# Mutating a minibinder against a resolvase HTH domain-containing protein

The target is a resolvase HTH domain-containing protein.

Target sequence: MTDSKKLNEIISESGITITAIASKLGITREGLYKKLNNETEFKASEIIAMQGILHLTNEVRDEIFFAEKVE

Starting binder sequence: MQSKEELKEDLRELRRAVQRAEKATRQFIEAVEDFVEGRLKHKSKEEQLAVIKQIFIDIHNFKSRAIETTKRILQ

This is the structural model for those sequences.
């Protein structure tokens, strides 16, 4: 499960557009929005790319992309 | 001897580490399948192998955390 709230906050603070992120991941904007809404999962290659784009530590990456399911 | 609260926290951490290892294992299989099936998009084969290697490291780290947490619980 992805912690969408935390991820969206980090993206917003980065100043990198959704369009730019989608382009760097090799997916459409619509595809990225589905992943941000937990409709589809981020692939491992996409998580690695997101970590590089957003300069995430391994700890923060795990908190976002390996989040526990909220009941 | 651990308190009840410390044991509850350790059990929660154990569950989290096991669940993260499980997710990373599914991702590992998918990444290997993508390599074998040629689903690389704009990545080279070397780039996909690097992805596979990193997922394996993540699996190891999550499992190691589960083992260390288990040792605390059982001591």
């Amino acid at each position: 499960m992805t912690d969408s709230k935390k991820l969206n906050e980090i993206i917003s603070e980065s100043g990198i557009t959704i369009t730019a992120i989608a382009s760097k991941l090799g997916i459409t904007r619509e595809g990225l929005y589905k992943k941000l809404n937990n409709e589809t999962e981020f692939k491992a290659s996409e998580i690695i790319a997101m970590q590089g784009i957003l300069h995430l530590t391994n700890e923060v990456r795990d908190e976002i992309f390996f989040a526990e399911k909220v009941e | 001897m651990q308190s009840k609260e410390e044991l509850k926290e350790d059990l929660r951490e154990l569950r989290r580490a096991v669940q993260r290892a499980e997710k990373a294992t599914r991702q590992f299989i998918e990444a290997v399948e993508d390599f074998v099936e040629g689903r690389l998009k704009h990545k080279s084969k070397e780039e996909q192998l690097a992805v596979i290697k990193q997922i394996f490291i993540d699996i190891h780290n999550f499992k190691s955390r589960a083992i260390e947490t288990t040792k605390r619980i059982l001591q």

All structures and changes in binding described here are computational predictions, and none has been checked by experiment.

## 1. R26->Q

With R26->Q in helix 1, the mutant is expected to be a weaker binder than the starting design. Binder R26 forms a salt bridge with target E41. Glutamine can hydrogen-bond but has no charge, so the lost ion pair is a likely cause, although the mutant cannot be placed reliably on the target.

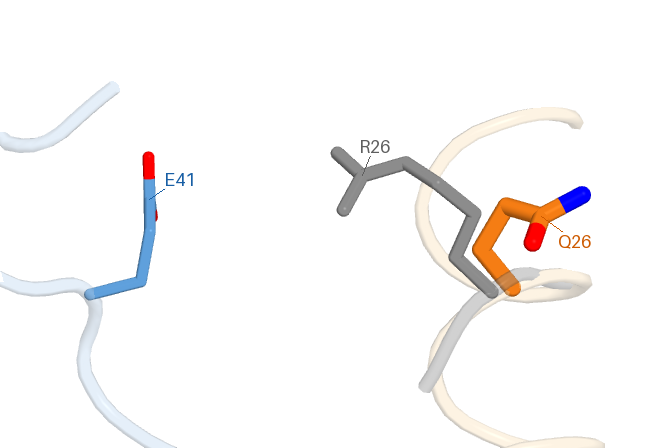
Binder R26->Q beside target E41, with the old side chain in gray, the new one in orange and the target in blue. Throughout, dashed lines are the polar contacts of just the one model drawn; only those that persist from model to model count as bonds in the text.

## 2. D34->T

The mutation D34->T, further along helix 1, is expected to give a much weaker binder. Binder D34 makes a salt bridge with target K43, which neutral threonine cannot reproduce. Threonine also branches close to the backbone, a shape that helices tend to disfavor. Either effect could contribute, but no dependable bound structure emerges to tell them apart.

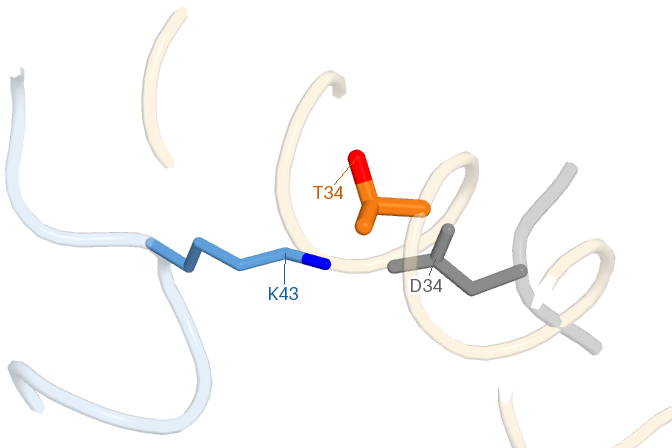
Binder D34->T near target K43, with the mutant laid onto the earlier design's pose.

## 3. Q27->H

A weaker binder is expected from Q27->H in helix 1. Binder Q27 rests against target A44, while the histidine mutant's position on the target is uncertain. A rigid, polar ring may fit this spot less easily than a flexible chain.

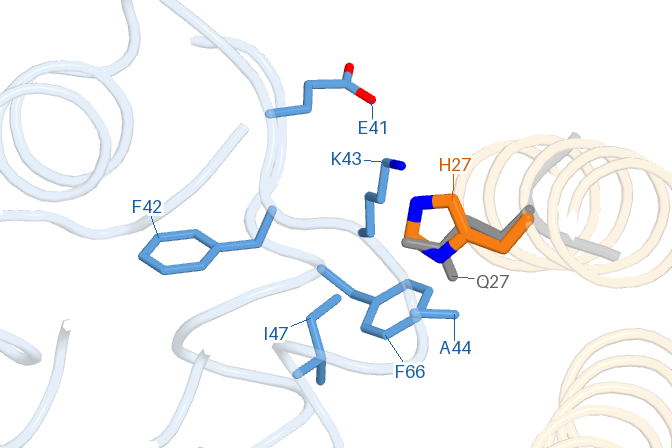
Binder Q27->H among target E41, F42, K43, A44, I47 and F66.

## 4. K23->M and Q27->V

Combining K23->M and Q27->V in helix 1 is expected to produce a much weaker binder. Binder K23 lies against target F66 and hydrogen-bonds to the backbone of target F65, while binder Q27 contacts target A44. Methionine cannot donate that hydrogen bond, and valine has less reach than glutamine. With both changed and no trustworthy model of the complex, neither can be singled out.

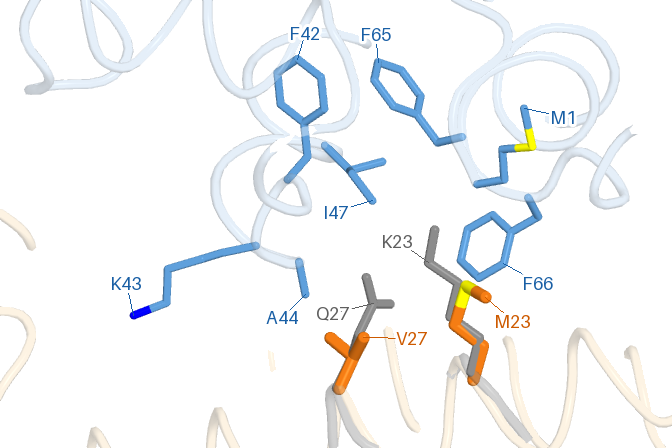
Binder K23->M and Q27->V overlaid on the earlier pose, near target residues including A44, F65 and F66.

## 5. A24->E and R26->K

The helix 1 mutant carrying A24->E and R26->K is expected to be a much weaker binder. Binder A24 only grazes target F66, so glutamate would bring a larger, charged group toward an aromatic ring. Lysine keeps the charge of binder R26 but may meet target E41 less well. These remain guesses, since the mutations come together and the new contacts are unresolved.

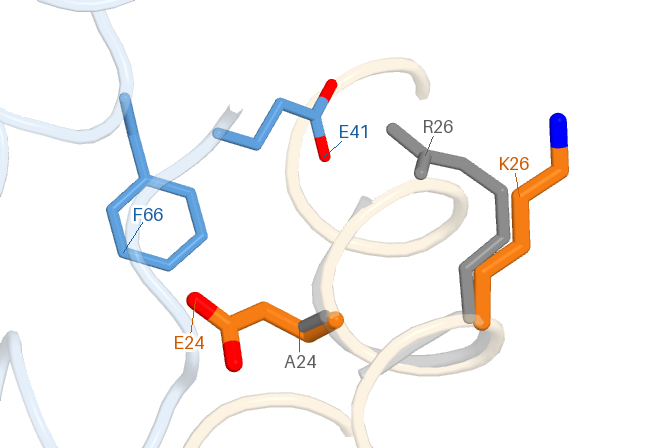
Binder A24->E and R26->K superimposed on the earlier pose, with target E41 and F66.

## 6. R20->W

Making R20->W in helix 1 is expected to leave a much weaker binder. Binder R20 presses against target D62 and F66 and hydrogen-bonds to the backbone of that phenylalanine. Arginine suits this double role because its long, flexible chain ends in hydrogen-bond donors. The stiff tryptophan ring probably cannot match that geometry, and the mutant finds no convincing placement.

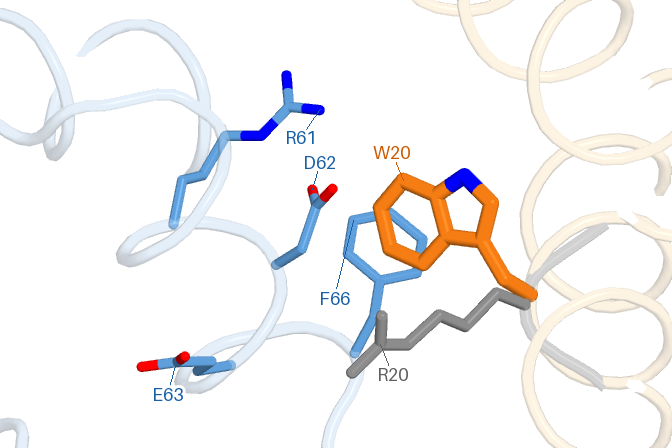
Binder R20->W laid onto the earlier pose, beside target R61, D62, E63 and F66.

## 7. K23->L

On its own, K23->L in helix 1 is expected to make a much weaker binder. Leucine offers a nonpolar surface for target F66, but lacks the amino group with which binder K23 reaches the backbone of target F65. The mutant's contacts are uncertain. Still, both mutants that replace this lysine fare badly, suggesting that its polar tip matters.

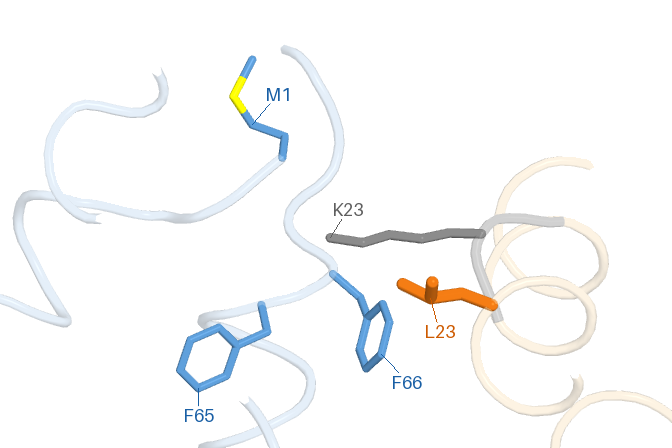
Binder K23->L with target M1, F65 and F66.

## 8. D58->M

With D58->M in helix 2, the mutant is expected to be a stronger binder. Binder D58 forms a salt bridge with target R61, whereas M58 lies against both R61 and F66 of the target. Elsewhere, binder K23 gains packing and a salt bridge with target E41, and binder A24 settles against target F66.

Covering the aromatic ring and the arginine's hydrocarbon stem seems to be worth more here than the original ion pair. This mutant becomes the best design so far, and M58 is carried forward.

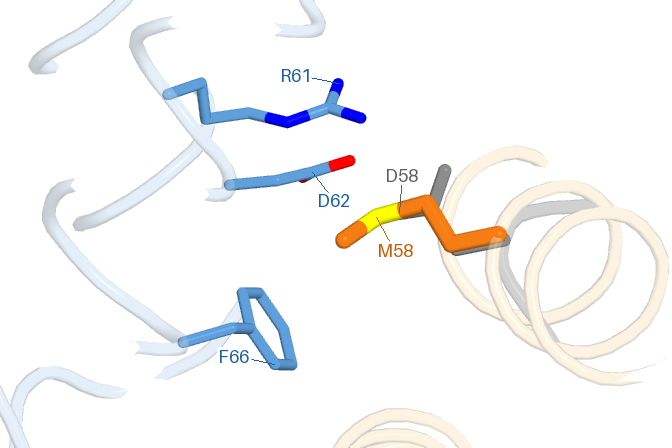
Binder D58->M with target R61, D62 and F66.

## 9. K43->L

Adding K43->L in the binder's loop is expected to give a much weaker binder than the best design so far. Binder K43 has no consistent contact with the target, and the leucine mutant yields no reliable complex. The contacts do not explain this result.

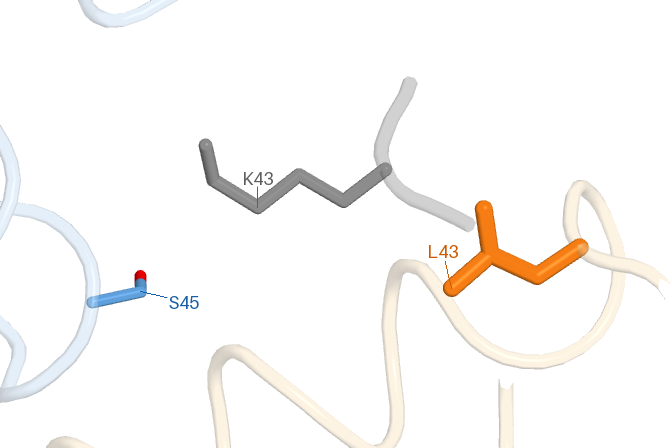
Binder K43->L near target S45, with the mutant overlaid on the earlier pose.

## 10. V51->S

The V51->S mutant, altered in helix 2, is expected to bind about as well as the best design so far. Binder V51 sits against target S45, while serine only brushes target I48. Binder Q27 also gains a hydrogen bond to target E41, which may offset the lost packing. The mutation is not kept.

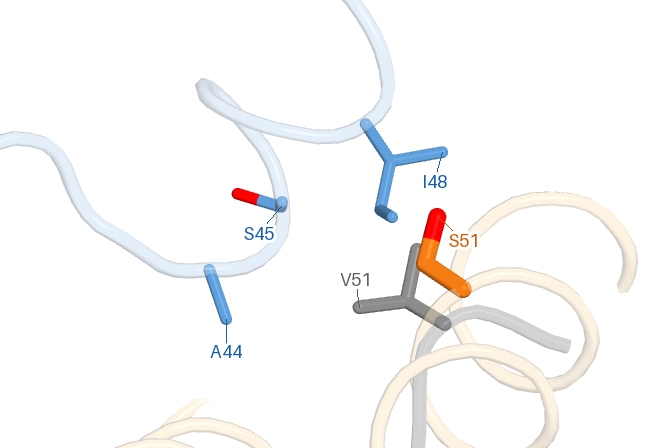
Binder V51->S beside target A44, S45 and I48.

## 11. L40->Y and K43->N

Together, the loop mutations L40->Y and K43->N are expected to make a stronger binder. Neither leucine nor tyrosine at binder position 40 holds a steady contact with the target. Binder N43 just reaches target S45, where the lysine had no lasting partner, and neighboring binder H42 now rests on target G26.

The gain may come from a change in how the loop sits, though neither mutation can be credited alone. Both join M58 in the best design so far.

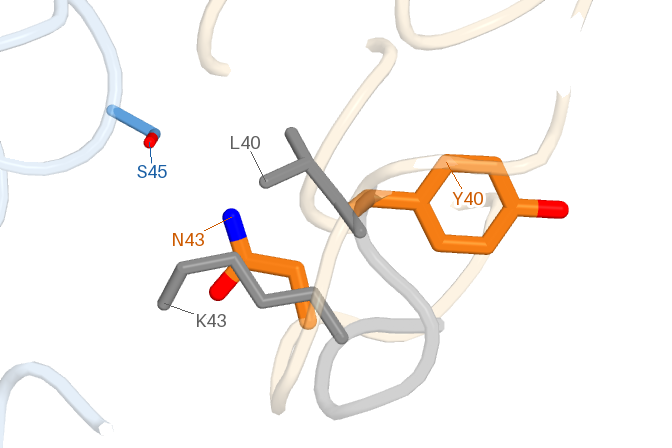
Binder L40->Y and K43->N with target S45.

## 12. R26->N and V51->H

Pairing R26->N in helix 1 with V51->H in helix 2 is expected to yield a much weaker binder. Short, neutral asparagine cannot keep the salt bridge from binder R26 to target E41. Histidine may also crowd target A44, S45 and I48, against which binder V51 sits in this design. The bound arrangement is uncertain, and so is each mutation's share of the loss.

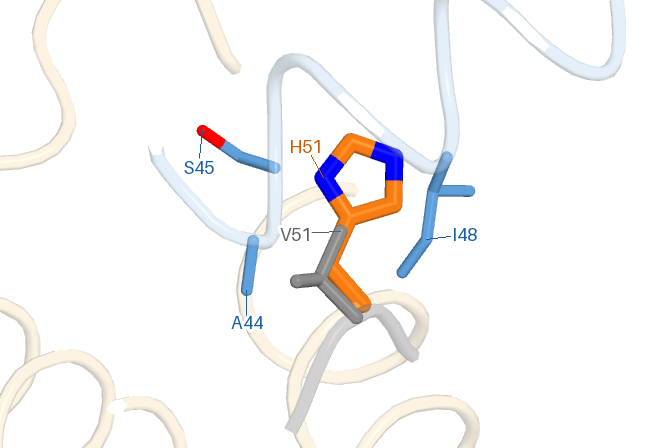
Binder V51->H next to target A44, S45 and I48.

## 13. Q27->L

The Q27->L mutant, changed in helix 1, is expected to be a much stronger binder. In the best design so far, binder Q27 contacts target A44 and hydrogen-bonds to the backbone of target F42. Leucine gives up these interactions and packs against target F66.

A medium-sized aliphatic side chain plausibly complements that ring, while avoiding the cost of stripping water from a polar amide. L27 is carried forward with Y40, N43 and M58.

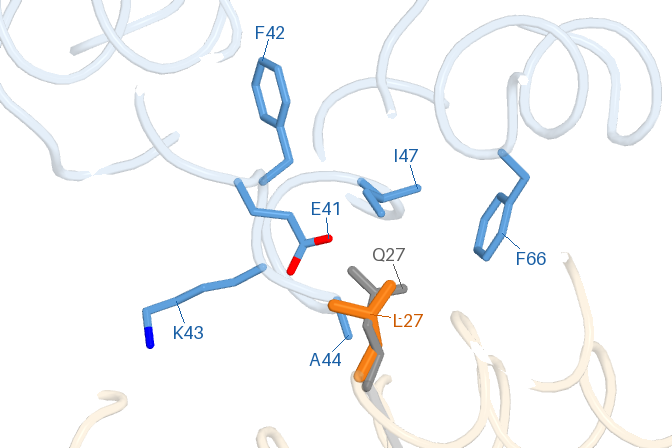
Binder Q27->L among target E41, F42, K43, A44, I47 and F66.

## 14. F62->Y

Little change in binding is expected from F62->Y in helix 2. Both rings lie against target D62 and F66. The tyrosine adds a hydrogen bond to target D62, while binder I55 loses its contact with target A44. These changes may cancel, or the new bond may be worth little because both partners could otherwise bond to water. The binder keeps F62.

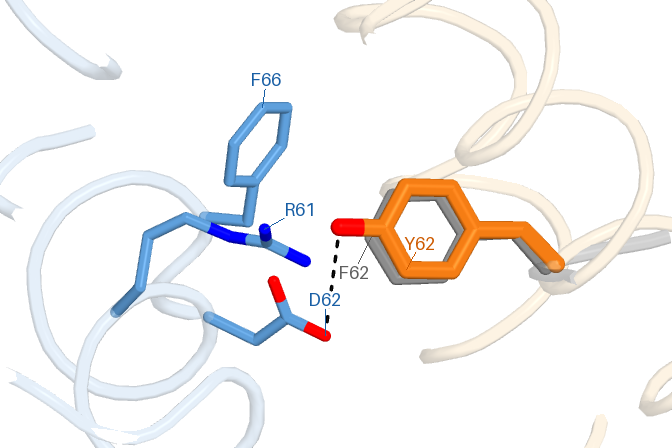
Binder F62->Y with target R61, D62 and F66.

## 15. Q48->H

With Q48->H in helix 2, the mutant is expected to be a comparable binder. Binder Q48 only skims target S45, and histidine makes no persistent contact. This position appears to lie at the rim of the interface, with little to lose. Q48 stays.

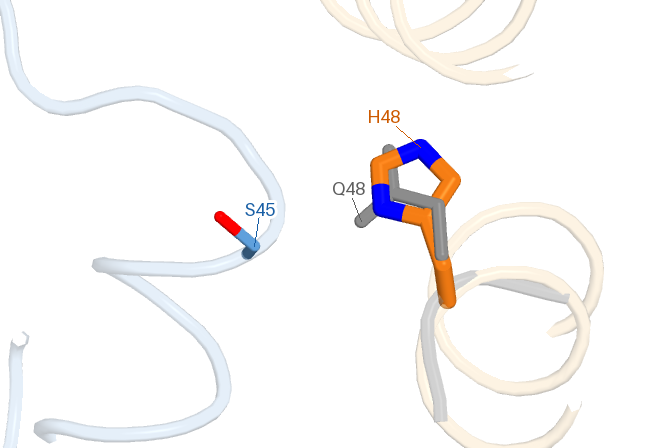
Binder Q48->H near target S45.

## 16. R20->I and A31->W

Introducing R20->I and A31->W into helix 1 is expected to give a much weaker binder. Isoleucine cannot replace the hydrogen bond from binder R20 to the backbone of target F66, and may fall short of target D62. Binder A31 lightly touches target A44, where tryptophan could be too bulky. No credible complex is obtained. The outcome agrees with that of R20->W, but does not isolate either mutation.

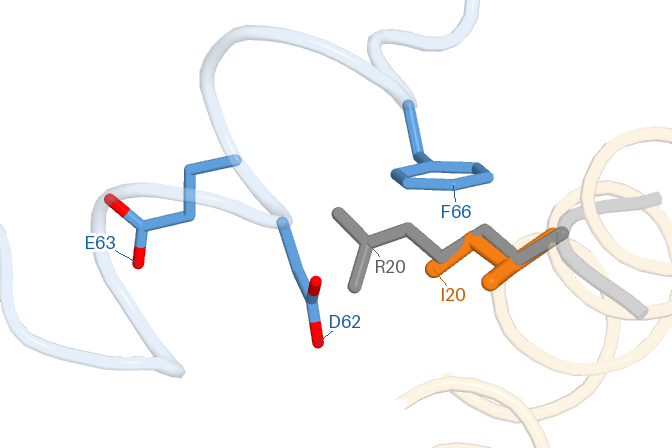
Binder R20->I beside target D62, E63 and F66.

## 17. N43->L and F62->Y

The mutant with N43->L in the loop and F62->Y in helix 2 is expected to bind about as strongly as the best design so far. Binder L43 grazes target S45, as N43 does, and binder Y62 again keeps the ring's packing while hydrogen-bonding to target D62. Binder H42 gains a hydrogen bond to the backbone of target L25, and binder A24 loses its packing against target F66.

Neither mutation is kept. Leucine at binder position 43 is costly in mutant 9 yet tolerated here, so its effect probably depends on the surrounding sequence.

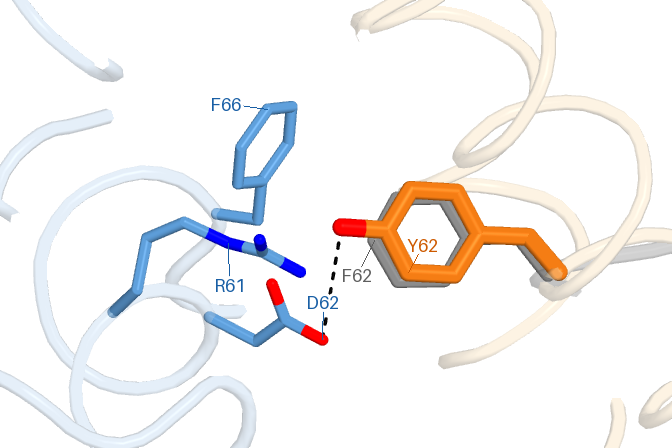
Binder F62->Y alongside target R61, D62 and F66.

## 18. L27->Y

The helix 1 mutation L27->Y is expected to produce a much weaker binder. Binder L27 packs against target F66, whereas tyrosine spreads across target E41, K43, A44, I47 and F66 and hydrogen-bonds to the backbone of target F42.

The contacts alone do not explain the loss. The larger ring may fit only with strain, or bury polar groups at a cost, either of which would also agree with the histidine result. Touching more of the target does not guarantee a better fit.

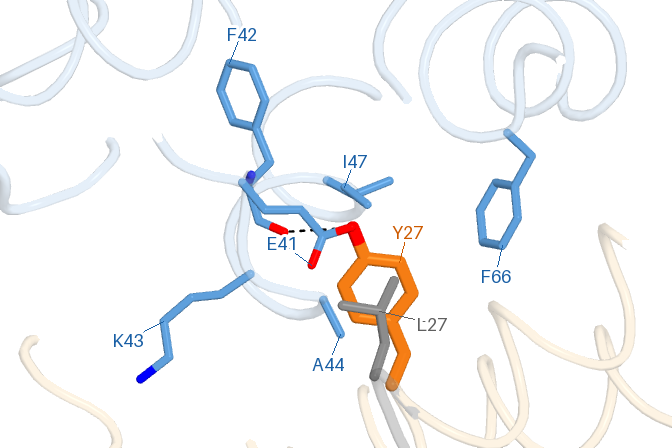
Binder L27->Y among target E41, F42, K43, A44, I47 and F66.

## 19. F62->I

After F62->I in helix 2, a much weaker binder is expected. Binder F62 lies against target D62 and F66, but isoleucine keeps no stable contact. Binder M58 also loses its packing against target R61, and a new contact between binder L27 and target K43 apparently fails to compensate. Since tyrosine is tolerated here, the reach and flat face of an aromatic ring seem to matter more than hydrophobicity alone.

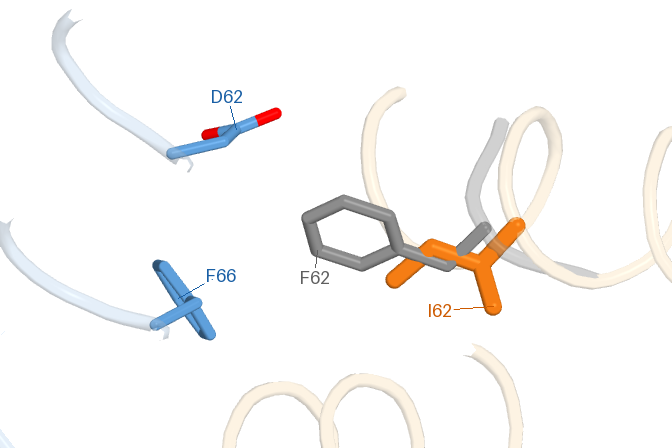
Binder F62->I with target D62 and F66.

## The final design

The best design overall is mutant 13, which carries Q27->L, L40->Y, K43->N and D58->M. It is expected to be a much stronger binder than the starting design, and its interface is modelled with confidence.

Final binder sequence: MQSKEELKEDLRELRRAVQRAEKATRLFIEAVEDFVEGRYKHNSKEEQLAVIKQIFIMIHNFKSRAIETTKRILQ

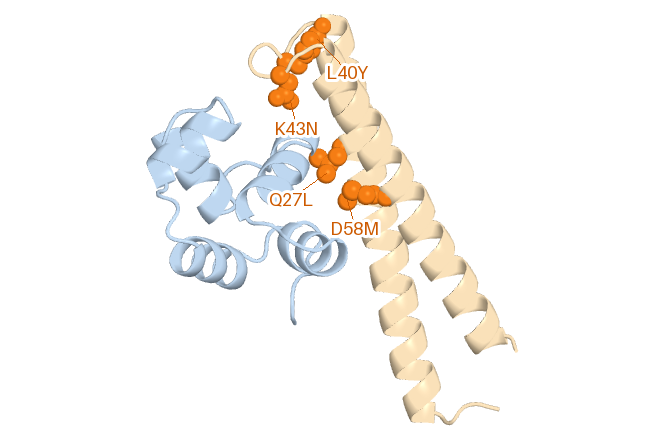
The whole final complex, with the target in pale blue, the binder in pale orange and the side chains that differ from the start as orange spheres.

## What this target wants from a binder

The predictions favor close packing around target F66, a loop residue contacted by binder R20, K23, A24, L27, M58 and F62. Among the side chains tried, they prefer aliphatic leucine at binder position 27, flexible nonpolar methionine at 58, and an aromatic ring, either phenylalanine or tyrosine, at 62.

Around this center, they favor charged side chains that reach specific partners. Binder R20 and K23 hydrogen-bond to the target backbone at F66 and F65, respectively. Binder K23 and R26 pair with target E41, and binder D34 pairs with target K43. Binder R16 also forms a salt bridge with target E68, although no mutant tests it.

Binder V51, Q54 and I55 cover the target helix bearing A44, S45 and I48, and a small side chain, valine or serine, serves at position 51. In the binder's loop, Y40 and N43 are favored as a pair, perhaps because they help binder H42 meet target G26.

The predictions argue against removing the charge at binder positions 20, 23, 26 or 34, placing histidine or tyrosine at 27, or swapping the ring at 62 for isoleucine. Polar contacts need judging one by one: those along the binder's charged flank appear worth keeping, while at positions 27 and 58 the predictions favor trading them for nonpolar packing against target F66.